# A minibinder against a bacterial anti-sigma factor antagonist

The binder covers a largely hydrophobic surface on its target, a bacterial anti-sigma factor antagonist, where strands run beside a helix and loops form the rim. All structures and binding effects described here come from computation, and none has been measured.

Target sequence: MNLVFDIIKISQVTTDKLDYATIIFKALLPKKVDIDNSKDLWIFFKTLISGGALKIYVDLKELEYIDSSGIGVMINTAKVIRKQNGDIVLANVSDEIKYIFKVINLENFIKIYKTEVEALKTFRYVG

Starting binder, 75 residues: DLTEEDAVEIFKELAKDPEFRRRFKEEDFNGAFRYVQEKGVKEGKFSVAELARVAVKAIRDYEKYKKIVDEIEAQ

Predicted structure:
């Protein structure tokens, strides 16, 4: 799968001890998320959460197409991470993809921000 | 899927690379794990999910994984 992840530290993390709650995992989605790669995307998110990830930010700036299988992965990820008292948020959604999310009311279940800065602030990131 | 022992084994393989060790010890975690994502996934050696799991565990238990790096460098 052509997924890339980044690690974003929340400020004031010391070298002696890193609390996992102070780390945001950023996932940059590829241009297309559908049945061909949605299983791999699910494995990636599940692996992060099982390892203890509490803060996942998904960057949609490259996303041009998503189907029901990809949307299902996002919903399932939100359900699982919230059981661990974490969360998943989205940002940089194109107008076309935003329309799809609005039609299915995804915004009522997963928070979608206009910018990365806004998304990171929800995790108490103070850059 | 990956156990703690599996994550340590993958980490030891990543830590054979001196550039990864340098970035990891400097706590440049994004730099370290971007470097091995590009190298390890491109070579078909590790999946992105495996690298993500190692990153989660190595950051969470930094002192343990830093000790592994120190032991490798002492060899």
């Amino acid at each position: 799968m052509n997924l890339v992840f980044d690690i974003i530290k929340i400020s004031q993390v010391t070298t002696d001890k890193l609390d996992y709650a102070t780390i945001i995992f950023k996932a940059l989605l590829p241009k297309k998320v559908d049945i061909d790669n949605s299983k791999d995307l699910w494995i990636f998110f599940k692996t992060l959460i099982s390892g203890g990830a509490l803060k996942i930010y998904v960057d949609l700036k490259e996303l041009e197409y998503i189907d029901s299988s990809g949307i299902g992965v996002m919903i399932n990820t939100a359900k699982v991470i919230r059981k661990q008292n974490g969360d998943i948020v989205l940002a940089n959604v194109s107008d076309e993809i935003k329309y799809i999310f609005k039609v299915i009311n995804l915004e009522n279940f997963i928070k979608i921000y206009k910018t990365e800065v806004e998304a990171l602030k929800t995790f108490r990131y103070v850059g | 899927d990956l156990t703690e022992e599996d994550a340590v084994e993958i980490f030891k393989e990543l830590a054979k690379d001196p550039e990864f060790r340098r970035r990891f010890k400097e706590e440049d975690f994004n730099g370290a794990f971007r470097y091995v994502q590009e190298k390890g996934v491109k070579e078909g050696k590790f999946s992105v999910a495996e690298l993500a799991r190692v990153a989660v565990k190595a950051i969470r238990d930094y002192e343990k994984y830093k000790k592994i790096v120190d032991e490798i460098e002492a060899q």

Every swap is made in the binder, and each variant is compared with the parent sequence, the best design up to that point.

## Facing the target's strands and loops

What does p.Arg60Gln do in helix 4?

Result: Predicted binding barely moves, and the parent stays. Both side chains lie against target Tyr20, while a backbone hydrogen bond shifts from target Gly51 to Gly52. The positive charge seems dispensable.

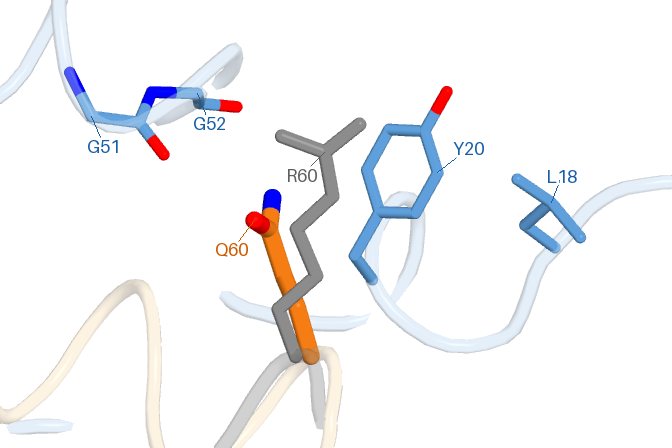
The p.Arg60Gln swap near target Tyr20, Gly51 and Gly52, with the old side chain gray, the new one orange and target residues blue. In every panel, a dashed line is a polar contact in that particular model; some don't hold up in repeat predictions, and the text doesn't count them.

Does a hydroxyl matter in helix 3, with p.Phe33Tyr?

Result: It brings a predicted loss and is dropped. Either ring meets target Phe5 and Ile7, so the cost may come from placing a polar group in a greasy site without a partner.

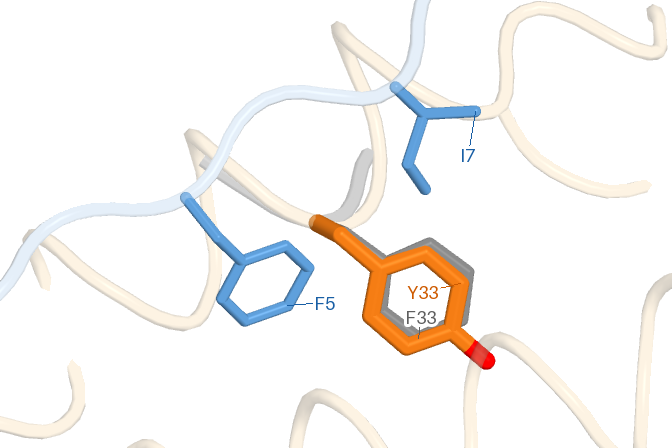
The p.Phe33Tyr swap beside target Phe5 and Ile7.

How does p.Tyr62Trp fare in helix 5?

Result: The prediction is about level, so tyrosine remains. Tyrosine touches target Leu18 and tryptophan finds no lasting contact, suggesting that this interaction contributes little.

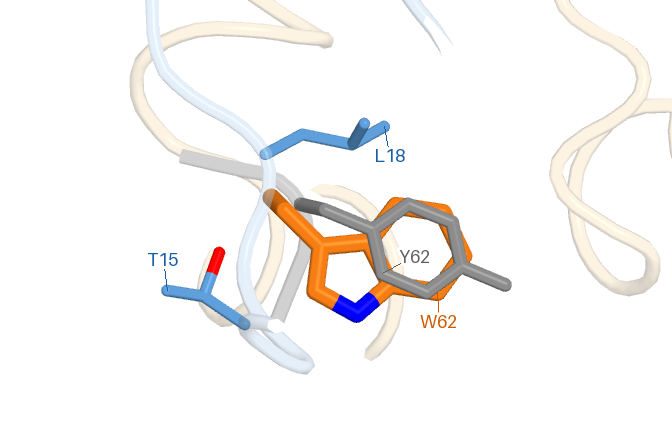
The p.Tyr62Trp swap with target Thr15 and Leu18.

What follows from pairing p.Phe29Glu and p.Asn30Thr in helix 3?

Result: A large predicted loss rules the pair out. Position 29 trades hydrophobic contact with target Ile7 and Leu18 for a salt bridge to Lys9. Position 30 loses hydrogen bonds to target Asp6 and the Ile7 backbone, and binder Phe33 also leaves Ile7. The salt bridge apparently cannot compensate, though neither swap can be blamed alone.

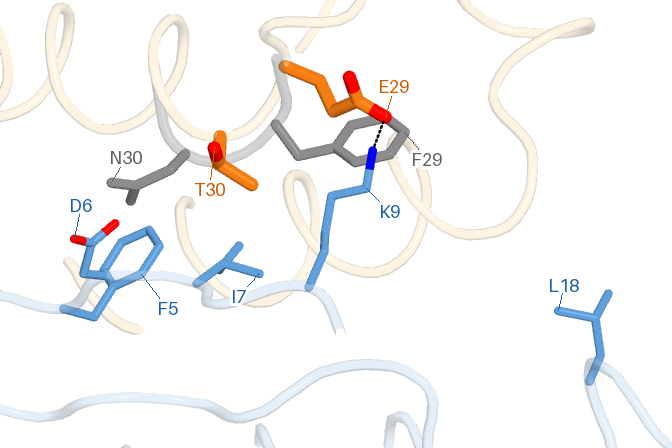
The p.Phe29Glu and p.Asn30Thr swaps near target Asp6, Ile7, Lys9 and Leu18.

Does moving a branch, with p.Ile59Leu in helix 4, make a difference?

Result: This is a predicted gain, and the variant becomes the parent. Isoleucine touches target Ile7 and Ile23, whereas leucine reaches Ile7, Tyr20 and Phe25. Branching farther from the backbone probably suits this hydrophobic pocket.

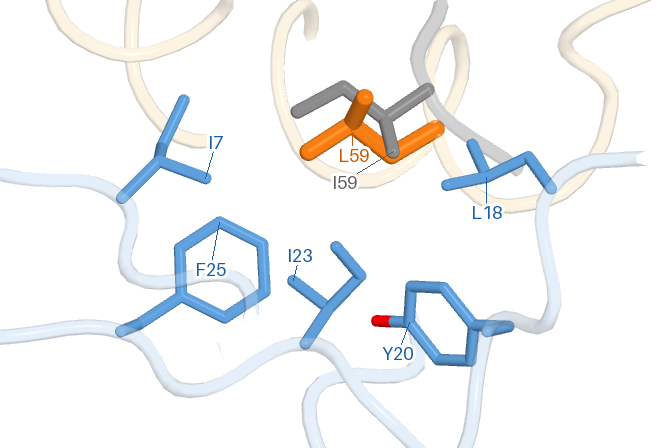
The p.Ile59Leu swap among target Ile7, Tyr20, Ile23 and Phe25.

What about p.Glu27Gln in a loop together with p.Ala52Gly in helix 4?

Result: The pair yields a predicted gain, and both are carried forward. Gln27 replaces a salt bridge to target Lys9 with a hydrogen bond, touches Thr14 and bonds to the Thr15 backbone. Ala52 rests against target Phe5, Phe44 and Leu48, while glycine only grazes Phe5 and Leu48. Better polar contacts or a closer helix could be responsible; the two are not separated.

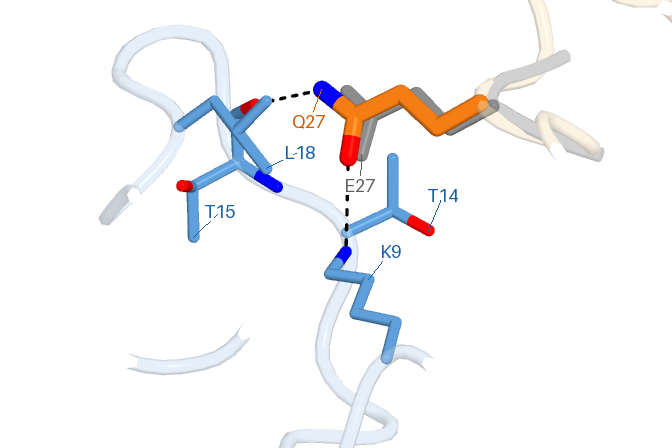
The p.Glu27Gln swap near target Lys9, Thr14 and Thr15.

What happens when p.Asn30Ser shortens a helix 3 side chain?

Result: No clear predicted change follows, and asparagine stays. Serine keeps the hydrogen bond to target Asp6 but loses the one to the Ile7 backbone, which therefore looks optional.

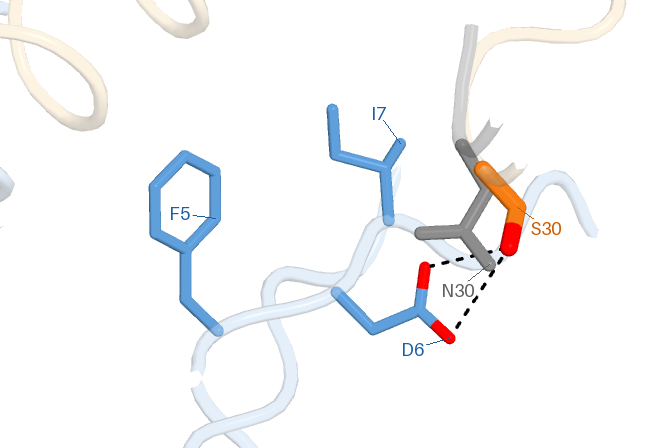
The p.Asn30Ser swap beside target Asp6 and Ile7.

## Along the binder's helix 4

What is the effect of p.Val48Thr, similar in shape but more polar?

Result: Predicted binding holds steady, and the parent is retained. Threonine preserves valine's contacts with target Phe5 and Phe44 and adds a hydrogen bond to the Leu3 backbone, which may offset the cost of its polarity.

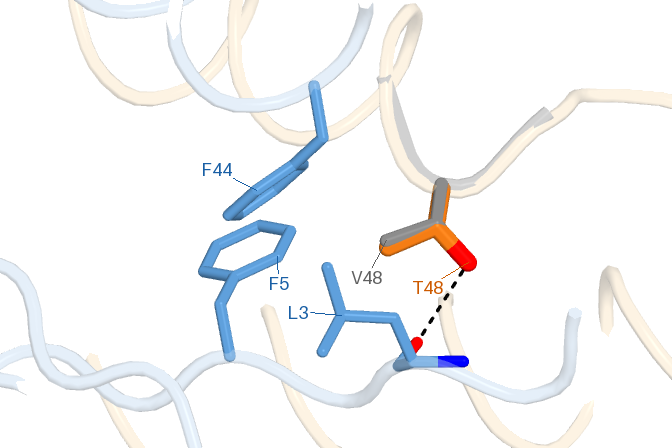
The p.Val48Thr swap with target Leu3, Phe5 and Phe44.

How does the added bulk of p.Ala55Leu play out?

Result: The predicted loss is large, and the swap is discarded. Alanine sits against target Phe5; with leucine, the binder has no reliable modelled placement. Crowding is a plausible cause, but there are no contacts to confirm it.

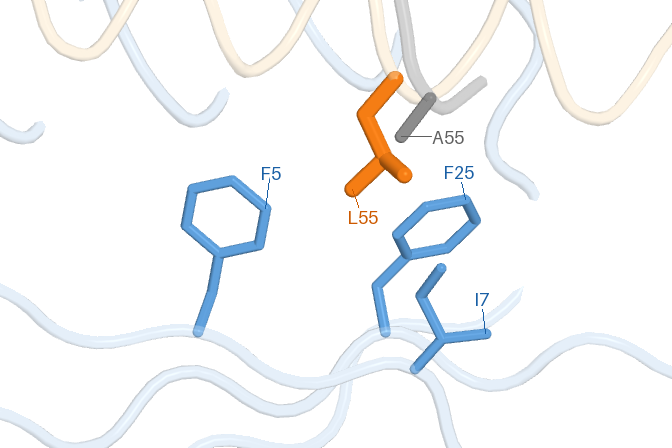
The p.Ala55Leu swap near target Phe5, Ile7 and Phe25.

And one extra carbon, with p.Val56Ile?

Result: Valine stays, because isoleucine gives a large predicted loss. Both touch target Phe25, Leu48 and Gly51, but isoleucine exchanges Gly52 and Ala53 for Tyr20. Binder residues 27, 59 and 62 also lose contacts, suggesting that a snug site is being pushed out of alignment.

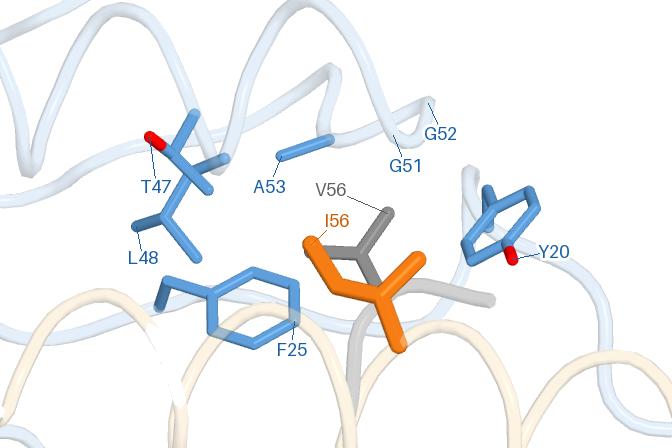
The p.Val56Ile swap among target Tyr20, Phe25, Leu48 and Gly51 to Ala53.

Does the choice of positive side chain matter in p.Lys57Arg?

Result: The two are predicted to bind alike, so lysine is kept. Lysine only brushes target Gly51, and arginine brushes Ser50 and Gly51, as befits a peripheral position.

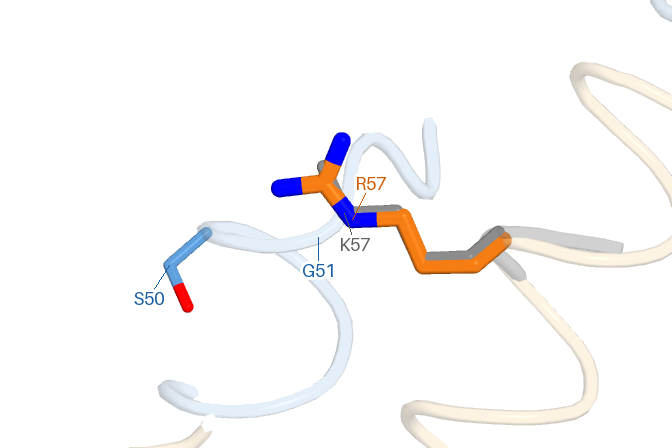
The p.Lys57Arg swap beside target Ser50 and Gly51.

## The hydrophobic patch and its rim

What comes of p.Phe29Leu in helix 3?

Result: There is neither a predicted gain nor a loss to speak of, and the parent stands. Leucine covers target Ile7 and Leu18 as phenylalanine does, so hydrophobic character seems to matter more than the ring.

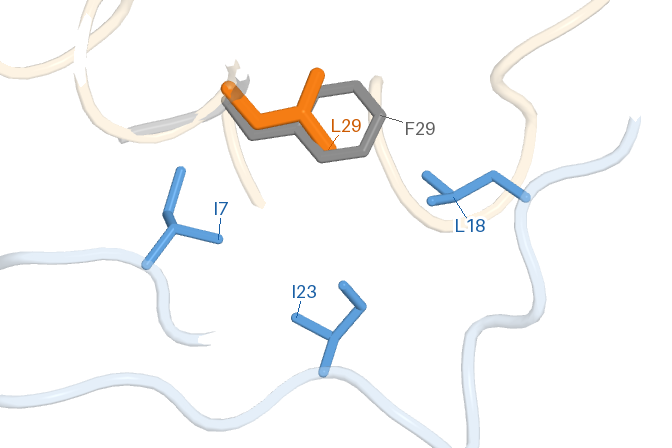
The p.Phe29Leu swap with target Ile7, Leu18 and Ile23.

How does helix 4 respond to p.Val48Ile?

Result: Predicted binding is much the same, and valine remains. Both contact target Phe5 and Phe44. Unlike position 56, this site appears to have room for another carbon.

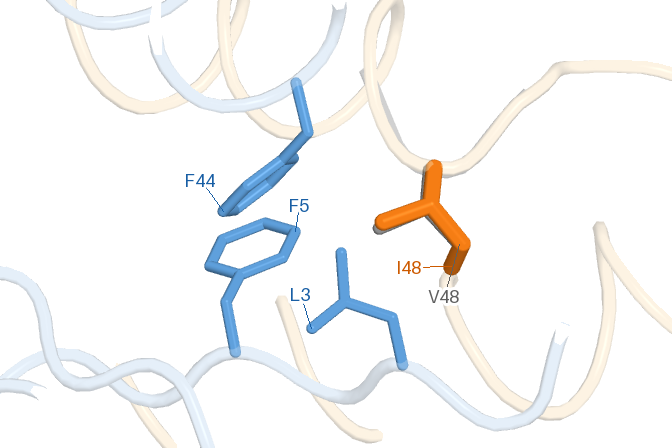
The p.Val48Ile swap near target Leu3, Phe5 and Phe44.

What if p.Asp1Met, at the binder's N-terminus, accompanies p.Lys57Arg?

Result: The pair is neutral in the prediction and is not adopted. Either residue at position 1 just skims target Ser50. Arg57 now hydrogen-bonds to the target Gly51 backbone, but binder Arg60 loses touch with Gly52, perhaps an even trade.

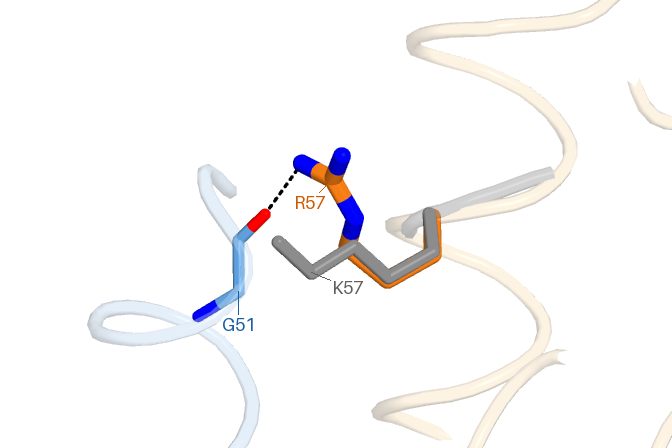
The p.Lys57Arg swap next to target Gly51.

What does removing a loop side chain, with p.Gln27Gly, do?

Result: It makes little predicted difference, and glutamine stays. Its contacts with target Lys9, Thr14 and Thr15 all vanish, so they appear to be worth little. This hints that Gly52 matters in the earlier pair, without proving it.

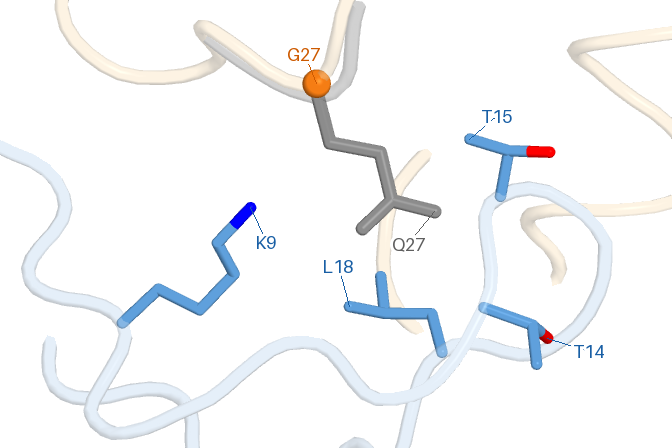
The p.Gln27Gly swap with target Lys9, Thr14 and Thr15.

How does an amide fare in helix 4, with p.Leu59Gln?

Result: The variant suffers a large predicted loss and is set aside. In the current parent, leucine touches target Ile7, Leu18, Tyr20 and Ile23; glutamine keeps only Ile7 and Ile23. Burying a polar amide among these hydrophobic residues is probably costly.

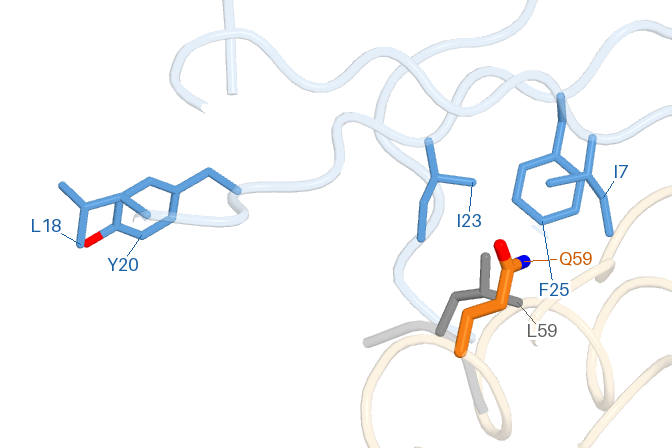
The p.Leu59Gln swap among target Ile7, Leu18, Tyr20 and Ile23.

Does p.Glu26Asp in helix 2 have any effect?

Result: Essentially none is predicted, and the parent is unchanged. Neither acidic side chain makes a persistent contact with the target.

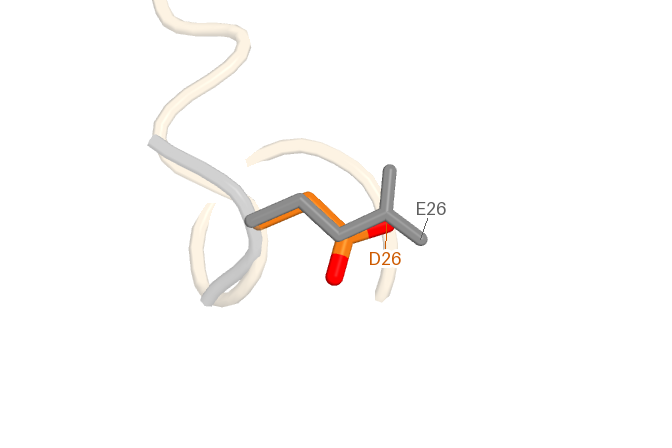
The p.Glu26Asp swap, with no target residue near enough to draw.

What happens when p.Arg53Gly removes a long side chain from helix 4?

Result: A predicted gain makes this variant the parent. Arginine touches target Thr47 and Gly51 and hydrogen-bonds to Ser50, whereas glycine merely grazes Thr47 and Leu48. Binder Ala49 now meets target Ile43. Less bulk may let the helix settle closer, though the contacts alone do not explain the gain.

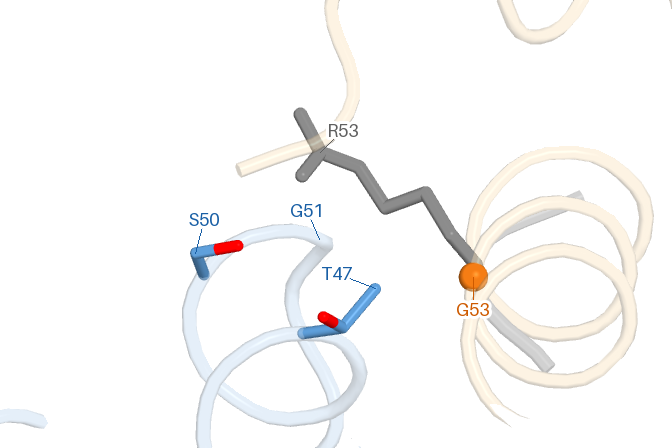
The p.Arg53Gly swap near target Thr47, Ser50 and Gly51.

## The whole interface

The best design carries p.Glu27Gln, p.Ala52Gly, p.Arg53Gly and p.Ile59Leu. It shows a large predicted gain over the start, and its interface is modelled with confidence.

Final binder: DLTEEDAVEIFKELAKDPEFRRRFKEQDFNGAFRYVQEKGVKEGKFSVAELGGVAVKALRDYEKYKKIVDEIEAQ

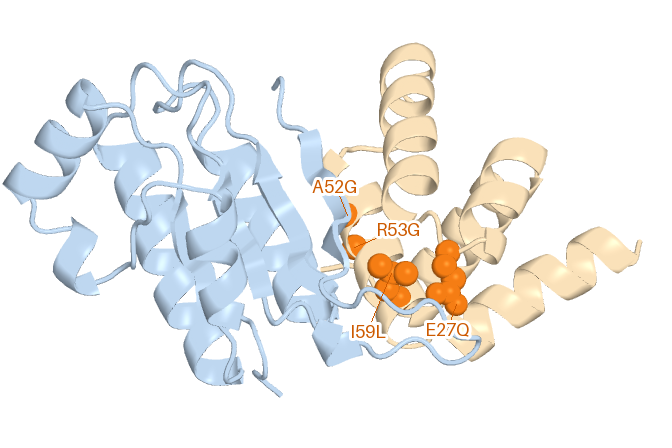
The final complex, with the target pale blue, the binder pale orange and side chains that differ from the start as orange spheres.

The predictions favor hydrophobic cover over target Phe5, Ile7, Leu18, Tyr20, Ile23 and Phe25. In the binder, that means leucine at 59, phenylalanine at 33, and phenylalanine or leucine at 29. Where helix 4 meets the target's helix and neighboring strands, they favor small residues: alanine at 55, valine at 56 and glycine at 53, with glycine at 52 supported only as part of a pair. Position 48 accepts valine, threonine or isoleucine.

Binder Asn30, Arg34 and Gln37 make polar contacts along the target strand from Phe5 to Ile7, although serine can serve at 30 and the other two are untested. Positions 27, 57, 60 and 62 tolerate the alternatives tried. The predictions argue against added polarity at 33 or 59, extra bulk at 55 or 56, and the combination of glutamate at 29 with threonine at 30.